A tyrosine on a helical stretch was the most distinctive residue of this site, the lone aromatic among arginines, aliphatic side chains and the edge of a strand. The target was a BON domain-containing protein from Pirellulaceae, possibly a single domain of it, and the binder was a nanobody. All structures and binding outcomes here came from computational prediction, not measurement.

Target sequence: MNRNLQSIEFRVKSSLTRVGCVDLIVTDFGDGDVEIAGHVDSYNDRVLAITVTRALPGVRRITDSMRH

Starting nanobody, numbered sequentially along the chain: DVQLVESGGGLVQAGGSLRVSCAASGRTSDLAAVGWFRQAPGKEREFVAAILLSRGSTYYADSVKGRFTISRDSAKNTVYLQMNSLKPEDTAVYYCAALNVVSPHLVGPPLLYEYWGQGTQVTVSS

Predicted structure:
């Protein structure tokens, strides 16, 4: 079974790109423990990135490593 | 799938102290931060204090710095808010809330918290 055809990393990155959060690096440490790193231009963009990410199925916990 | 229960509220004289507790149960391993908020009649819910569970970093609203201390007992899945030098304006319902995001930048807005307790009343008499 191909369990990684659309990984959590890919699905999160795709959703972030769709909302204009394009300078972000997504890492899944396993079972939906996700880190978001990279650059955000504002506090509101940080909130948007977090909100989009945690709404995705399979995401359980997020570490915010984004830089302003 | 996370339940939060506050306790320890009550009536206290101005200048006194009170400790409120927030017991967490369920899928607590996903929690990254616990915050305390309060709401007085006719006012919006406001941030009081938060603790990041991994490193124990603490954050306080300016109105409570130096008087309130947030802490945790990881063995009991419980977070405490020690409130000293209480003033009548501290009168409010105190809520604990939990967030599954590890971020010092995101502990303040109540809208970002996913889980909430029922609240415990703290009344400070003059």
């Amino acid at each position: 079974m191909n369990r990684n055809l659309q990984s959590i990393e890919f699905r999160v990155k795709s959703s972030l790109t769709r909302v204009g959060c394009v300078d972000l690096i997504v890492t899944d440490f396993g079972d939906g423990d996700v880190e978001i790193a990279g650059h955000v231009d504002s506090y509101n963009d940080r909130v948007l990135a977090i909100t989009v990410t945690r709404a995705l199925p399979g995401v359980r916990r997020i570490t915010d490593s984004m830089r302003h | 799938d996370v339940q939060l229960v506050e306790s320890g509220g009550g009536l206290v004289q101005a200048g006194g102290s009170l400790r409120v507790s927030c017991a967490a149960s369920g899928r607590t391993s996903d929690l990254a931060a616990v915050g305390w908020f309060r709401q007085a009649p006719g006012k919006e819910r406001e941030f009081v204090a938060a603790i990041l569970l991994s490193r124990g970093s603490t954050y306080y609203a300016d109105s409570v710095k130096g008087r309130f201390t947030i802490s945790r007992d990881s063995a009991k899945n419980t977070v405490y808010l020690q409130m000293n030098s209480l003033k009548p304006e501290d009168t409010a319902v105190y809520y604990c809330a939990a967030l599954n995001v590890v971020s010092p930048h995101l502990v303040g807005p109540p809208l970002l918290y996913e889980y909430w307790g029922q609240g415990t009343q703290v009344t400070v008499s003059s």

The starting model bound mostly through CDR3. The binder's Asn100 and Val102 paired backbone to backbone with the target's strand at Ile62 and Asp64, while Val101, His105, Leu106 and Leu112 lay against the target's helical face. A script made replacements in the best design so far, the incumbent, and each variant was compared with it.

Round 1 tried Leu112Phe in CDR3, where the leucine rested on the target's Val47 and made a backbone hydrogen bond to its Arg54. When the replacement was put into the binder, predicted affinity held, and the incumbent stayed. Phenylalanine kept both contacts, so there seemed to be room for a larger hydrophobe. Elsewhere, the binder's His105 gained a backbone hydrogen bond to the target's Tyr43, while Leu106 lost contact with Tyr43 and Arg46.

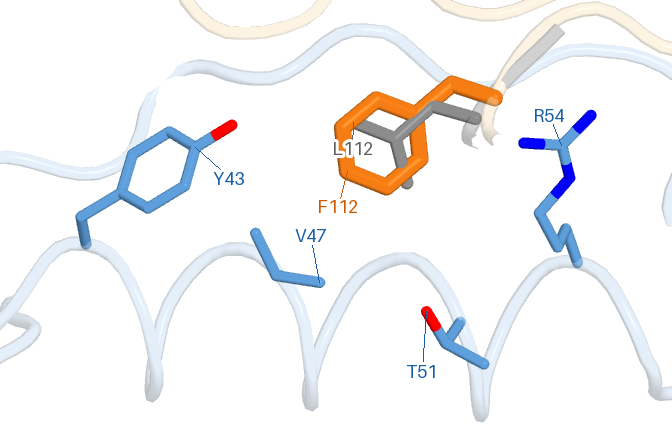
Leu112Phe, with the old side chain in gray, the new one in orange and the target's Tyr43, Val47, Thr51 and Arg54 in blue. These views use one predicted model apiece and draw its polar contacts as dashes; a bond that most other predictions lack is treated as absent in the text.

Round 2 made Ser103His/Leu106Val in CDR3. The serine had hydrogen-bonded to the target's Asp64, and the leucine had nestled against its Tyr43, Arg46 and Ile50. This binder was expected to bind far less avidly than the incumbent and was dropped. It could not be placed reliably on the target. Histidine may have been too bulky beside Asp64, or valine too short to reach the helix.

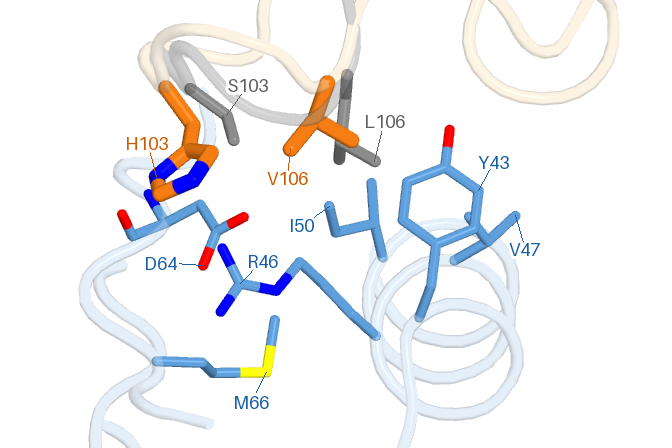
Ser103His/Leu106Val near the target's Tyr43, Arg46, Ile50 and Asp64.

Round 3 introduced Asn100Leu. This CDR3 asparagine hydrogen-bonded to the backbone of the target's Arg60 and paired through its own backbone with Ile62. The direction of predicted binding was steeply downward, and the asparagine stayed. No dependable binding mode emerged. Leucine is similar in size but has no side-chain hydrogen-bonding groups, suggesting that the amide helped fasten the loop to the target's strand.

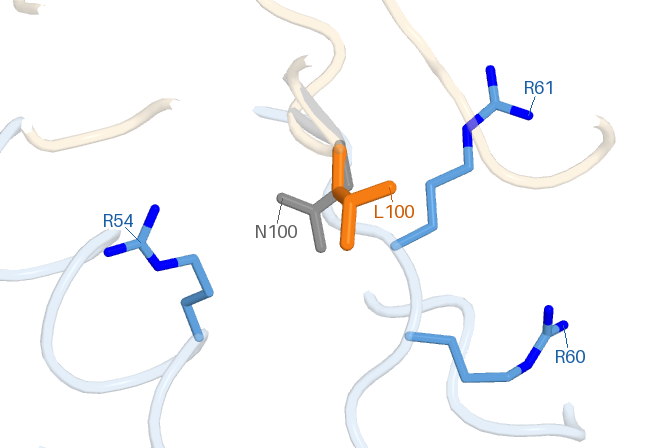
Asn100Leu beside the target's Arg54, Arg60 and Arg61.

Round 4 combined Ser54Ala/Leu106Phe. The CDR2 serine only grazed the target's Arg61, while Leu106 sat against Tyr43, Arg46 and Ile50. For this pair, predicted binding was much lower, and neither replacement was kept. The modelled complex was too uncertain to read. A rigid ring may not have fitted the leucine's space, though the alanine could also have contributed.

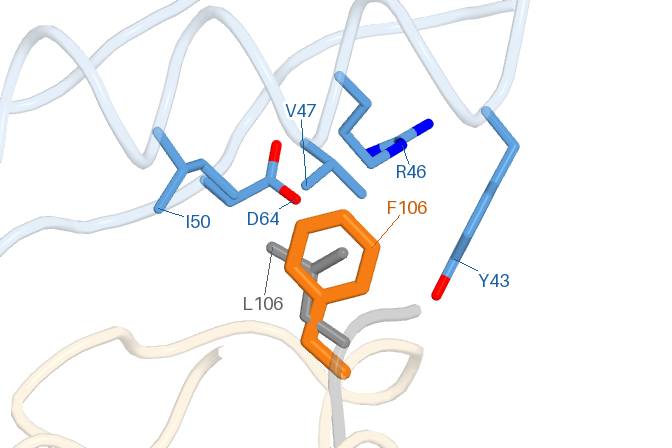
Leu106Phe among the target's Tyr43, Arg46, Val47 and Ile50.

Round 5 tested Pro109Asn, at a CDR3 proline that just brushed the target's Tyr43. With asparagine there, predicted affinity rose, and the variant became the incumbent. The new residue hydrogen-bonded to Tyr43. An amide suits a tyrosine's hydroxyl, although freeing the loop from proline's constraint may also have helped.

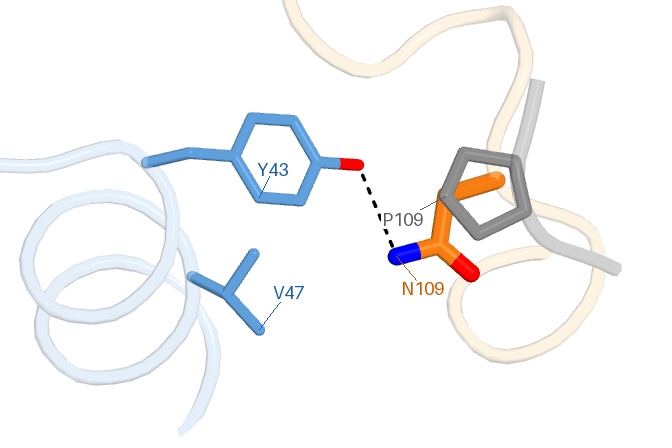
Pro109Asn next to the target's Tyr43 and Val47.

Round 6 made Leu99Ile/Leu106Asp in CDR3. Leu99 had only glancing contact with the target's Arg54, and Leu106 still lay on Tyr43, Arg46 and Ile50. The variant was expected to bind far more weakly than the incumbent and was set aside. Its position on the target was unresolved. Despite the nearby Arg46, a short, charged side chain probably suited this largely hydrophobic patch poorly, but the isoleucine's effect could not be separated.

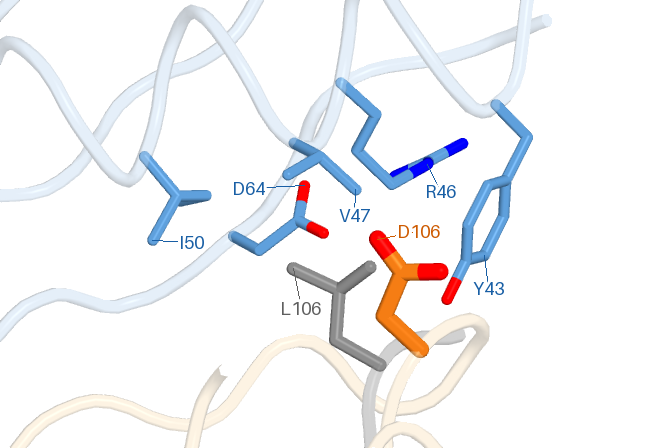
Leu106Asp, laid onto the earlier design's pose, with the target's Tyr43, Arg46, Val47 and Ile50.

Round 7 paired Leu99Ser/Glu114Asp, at two CDR3 residues that each skimmed the target's Arg54. Predicted binding moved in neither direction, so the incumbent stood. Ser99 made no lasting target contact, while Asp114 leaned on Arg54 and formed a salt bridge with it. The binder's Leu106 also reached the target's Val47, and Leu111 gained a backbone hydrogen bond to Arg54. These extra contacts did not explain the flat result.

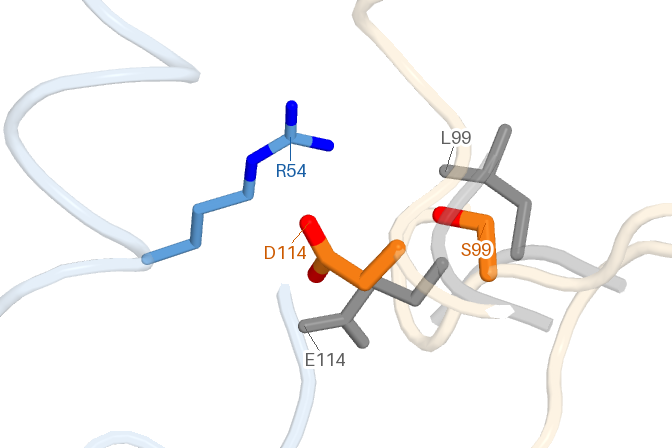
Leu99Ser/Glu114Asp around the target's Arg54.

Round 8 tried Ala32Glu/Leu112Gln. The CDR1 alanine lay at the fringe of the target's Arg61, and Leu112 contacted its Val47 and Arg54. For these replacements, computed binding was far lower, and both were discarded. No trustworthy complex was obtained. Glutamine may have been too polar for a place where leucine and phenylalanine had served, or glutamate may have crowded CDR1.

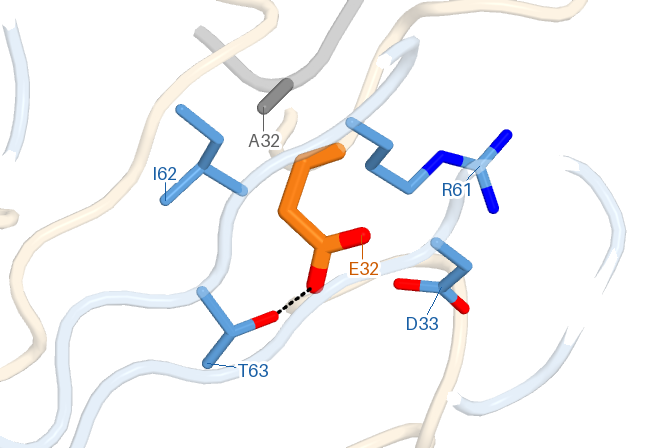
Ala32Glu near the target's Asp33, Arg61, Ile62 and Thr63.

Round 9 made Leu31Phe/Leu112Gly. Leu31 in CDR1 had marginal contact with the target's Arg61, while Leu112 covered Val47 and bonded through its backbone to Arg54. When both went into the binder, predicted affinity fell sharply, leaving the incumbent in place. The binding geometry was again uncertain. Glycine removes the side chain and loosens the backbone, which plausibly unsettled CDR3, though the phenylalanine was not tested separately.

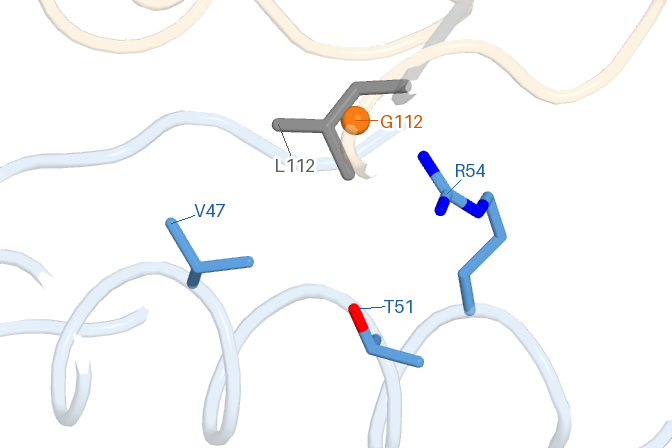
Leu112Gly opposite the target's Val47, Thr51 and Arg54.

Round 10 introduced Gly108Asp at a CDR3 position with no consistent target contact. This binder was expected to bind about as avidly as the incumbent and was not adopted. The aspartate only grazed the target's Tyr43, so it probably lay too far out to matter.

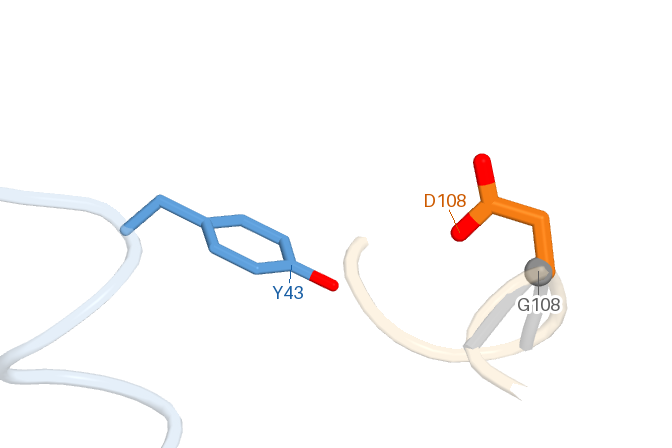
Gly108Asp near the target's Tyr43.

Round 11 tested Ala32Leu, where the CDR1 alanine scarcely reached the target's Arg61. The direction of predicted binding was downward, and alanine was retained. Leucine pressed against Arg61, the binder's Asp30 gained a salt bridge to that arginine, and Leu106 reached Val47. However, the binder's Val102 lost contact with the target's Thr63. The added bulk may have shifted the fit along the strand, but the contacts offered no firm explanation.

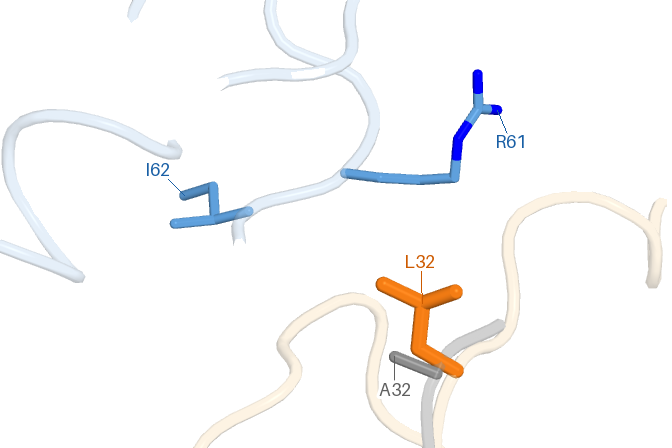
Ala32Leu beside the target's Arg61 and Ile62.

Round 12 combined Ala33Thr/Leu99Ser. The CDR1 alanine had no regular contact with the target, and Leu99 only brushed the target's Arg54. For this pair, predicted binding was higher, and both replacements entered the incumbent. Neither new side chain touched the target steadily, but the binder's Leu106 gained contact with Val47 and Leu111 made a backbone hydrogen bond to Arg54. The effect was probably indirect, through the seating of CDR3. The same contacts had accompanied Leu99Ser in round 7 without a gain, so neither they nor either replacement alone could take the credit.

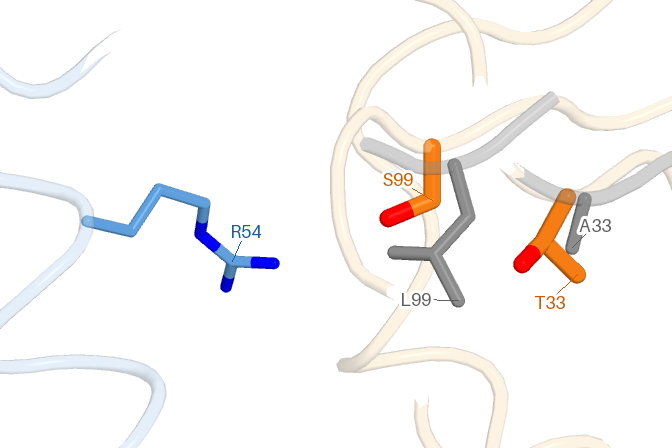
Ala33Thr/Leu99Ser with the target's Arg54.

Round 13 made Ser54Gly/Leu112Tyr. The binder's Ser54 skimmed the target's Arg61, and Leu112 now held just its backbone hydrogen bond to the target's Arg54. With these replacements, predicted affinity dropped steeply, and the incumbent stayed. Gly54 had no stable target contact, while Tyr112 kept the backbone bond, so the contacts hardly explained the loss. Glycine may have loosened CDR2, or tyrosine's hydroxyl may have been unwelcome where phenylalanine had been tolerated.

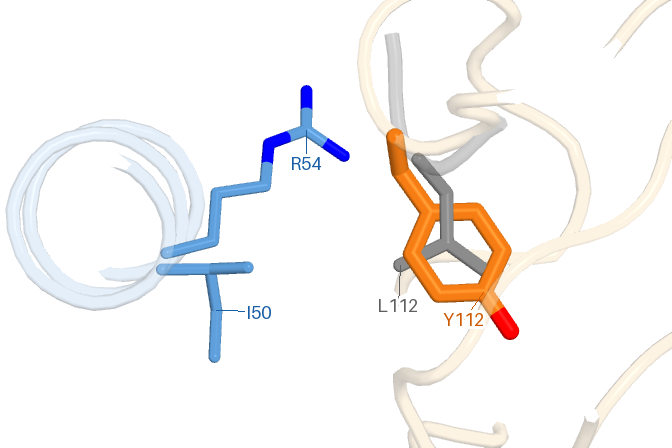
Leu112Tyr near the target's Ile50 and Arg54.

Round 14 tried Ser54Arg/His105Tyr. The serine sat at the edge of the target's Arg61, and the CDR3 histidine lay against its Arg46. The variant was expected to bind about as well as the incumbent and was not carried forward. Tyr105 kept the Arg46 contact, suggesting that either ring could lie along an arginine. The binder's new arginine came close to the like-charged Arg61, and Val102 lost touch with the target's Thr63, at no evident net cost.

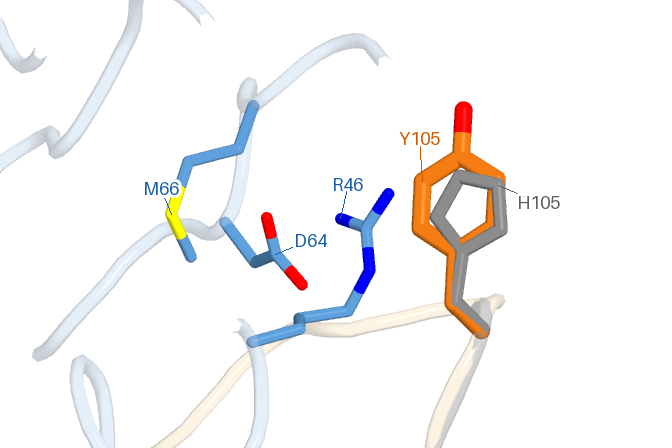
His105Tyr with the target's Arg46, Asp64 and Met66.

Round 15 paired Ser54Arg/Asn109Ala, replacing the serine near the target's Arg61 and the asparagine that hydrogen-bonded to its Tyr43. Predicted binding showed no clear movement, and the incumbent remained. Ala109 only brushed Tyr43, while the binder's Leu111 gained contact with Val47. The new arginine formed a salt bridge with the target's Asp33, though it was still close to Arg61. Either these gains offset the lost hydrogen bond, or part of round 5's benefit had come simply from removing proline.

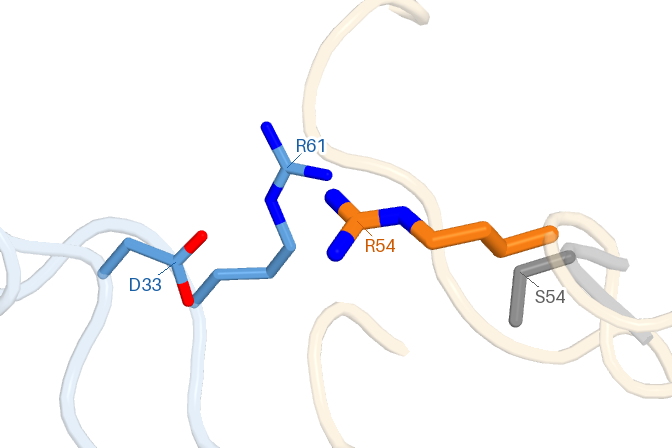
Ser54Arg near the target's Asp33 and Arg61.

Round 16 made Ala32Leu/Ser54Arg, at two positions in faint contact with the target's Arg61. For this combination, computed binding was steady, and it was not adopted. Leu32 and the binder's Asp30 both settled against Arg61, the aspartate forming a salt bridge, while the new arginine put a like charge nearby. Val102 again lost the target's Thr63. The contacts did not show why round 11's decline was absent, and both the accompanying replacement and the incumbent differed.

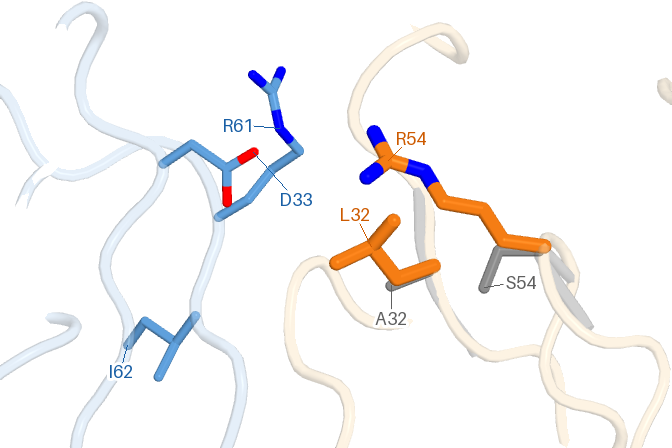
Ala32Leu/Ser54Arg around the target's Asp33, Arg61 and Ile62.

Round 17 tested Asp30Trp in CDR1, where the aspartate rested on the target's Arg60 and formed a salt bridge with it. When tryptophan was put in, predicted affinity held, and the incumbent kept its aspartate. The indole spread over the target's Asp33, Arg60 and Arg61, and the binder's Ala32 also closed on Arg61. Broader packing apparently made up for the lost charge pair.

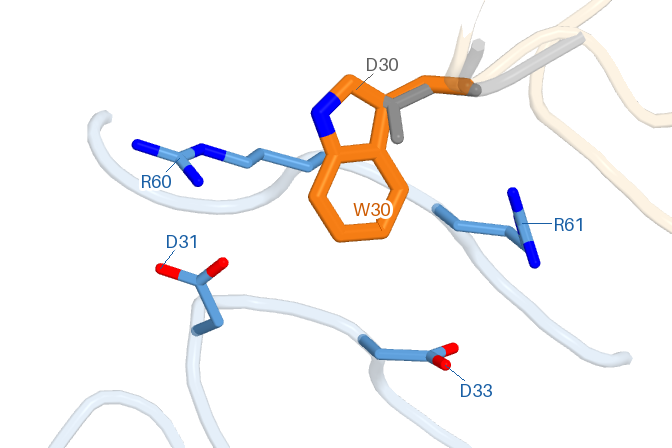
Asp30Trp with the target's Asp31, Asp33, Arg60 and Arg61.

Round 18 introduced Asn100Asp/Asn109Val. Asn100 hydrogen-bonded to the backbone of the target's Arg60 and Ile62, and Asn109 to its Tyr43. This binder was expected to bind less avidly than the incumbent and was dropped. Asp100 kept the backbone pairing with Ile62 but lost the Arg60 bond, probably because a carboxylate cannot donate a hydrogen bond as an amide does. Val109 traded its hydrogen bond for nonpolar contact with Tyr43. Either change could have mattered, though the result agreed with round 3's preference for asparagine at position 100.

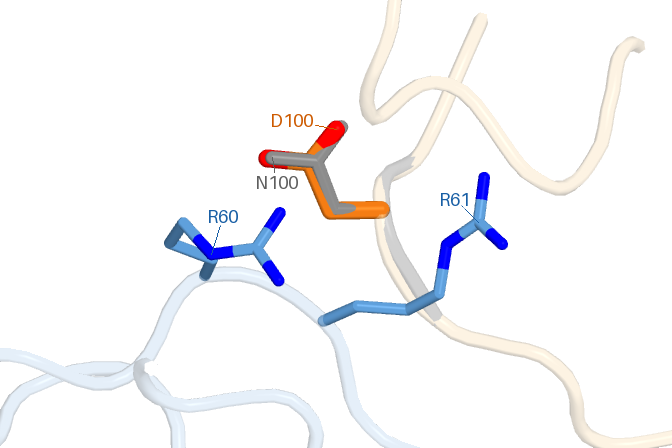
Asn100Asp beside the target's Arg60 and Arg61.

The best design overall came from round 12 and carried Ala33Thr/Leu99Ser/Pro109Asn. It was predicted to bind far better than the starting nanobody, with a confidently modelled interface.

Final sequence: DVQLVESGGGLVQAGGSLRVSCAASGRTSDLATVGWFRQAPGKEREFVAAILLSRGSTYYADSVKGRFTISRDSAKNTVYLQMNSLKPEDTAVYYCAASNVVSPHLVGNPLLYEYWGQGTQVTVSS

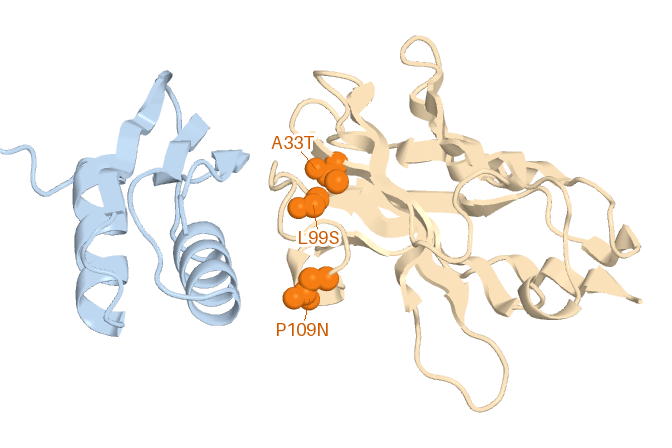
The whole final complex, with the target in pale blue, the binder in pale orange and the side chains that differ from the start as orange spheres.

The predictions favored a CDR3 that paired with the target's strand and covered the neighboring helical face. Along the strand, that meant asparagine at binder position 100 for the Arg60 backbone, valines at 101 and 102 against Ile50, Ile62 and Thr63, and a small hydrogen-bonding serine at 103 for Asp64. On the helix, it meant leucine at 106 across Tyr43, Arg46, Val47 and Ile50, a histidine or tyrosine ring at 105 along Arg46, and leucine or phenylalanine at 112. Asparagine was preferred to proline at 109, beside Tyr43. The target's Arg54 was met by the backbone of binder residues 111 and 112 and by an acid at 114, while Thr33 and Ser99 together appeared to help from behind the interface.

The predictions argued against replacing Asn100 or Leu106, and against glycine, glutamine or tyrosine at 112, although all of that evidence except Asn100Leu came from paired replacements. The rim was more forgiving, accepting aspartate or tryptophan at binder position 30, arginine at 54 and aspartate at 108, but extra contact around the target's Arg61 never raised predicted binding.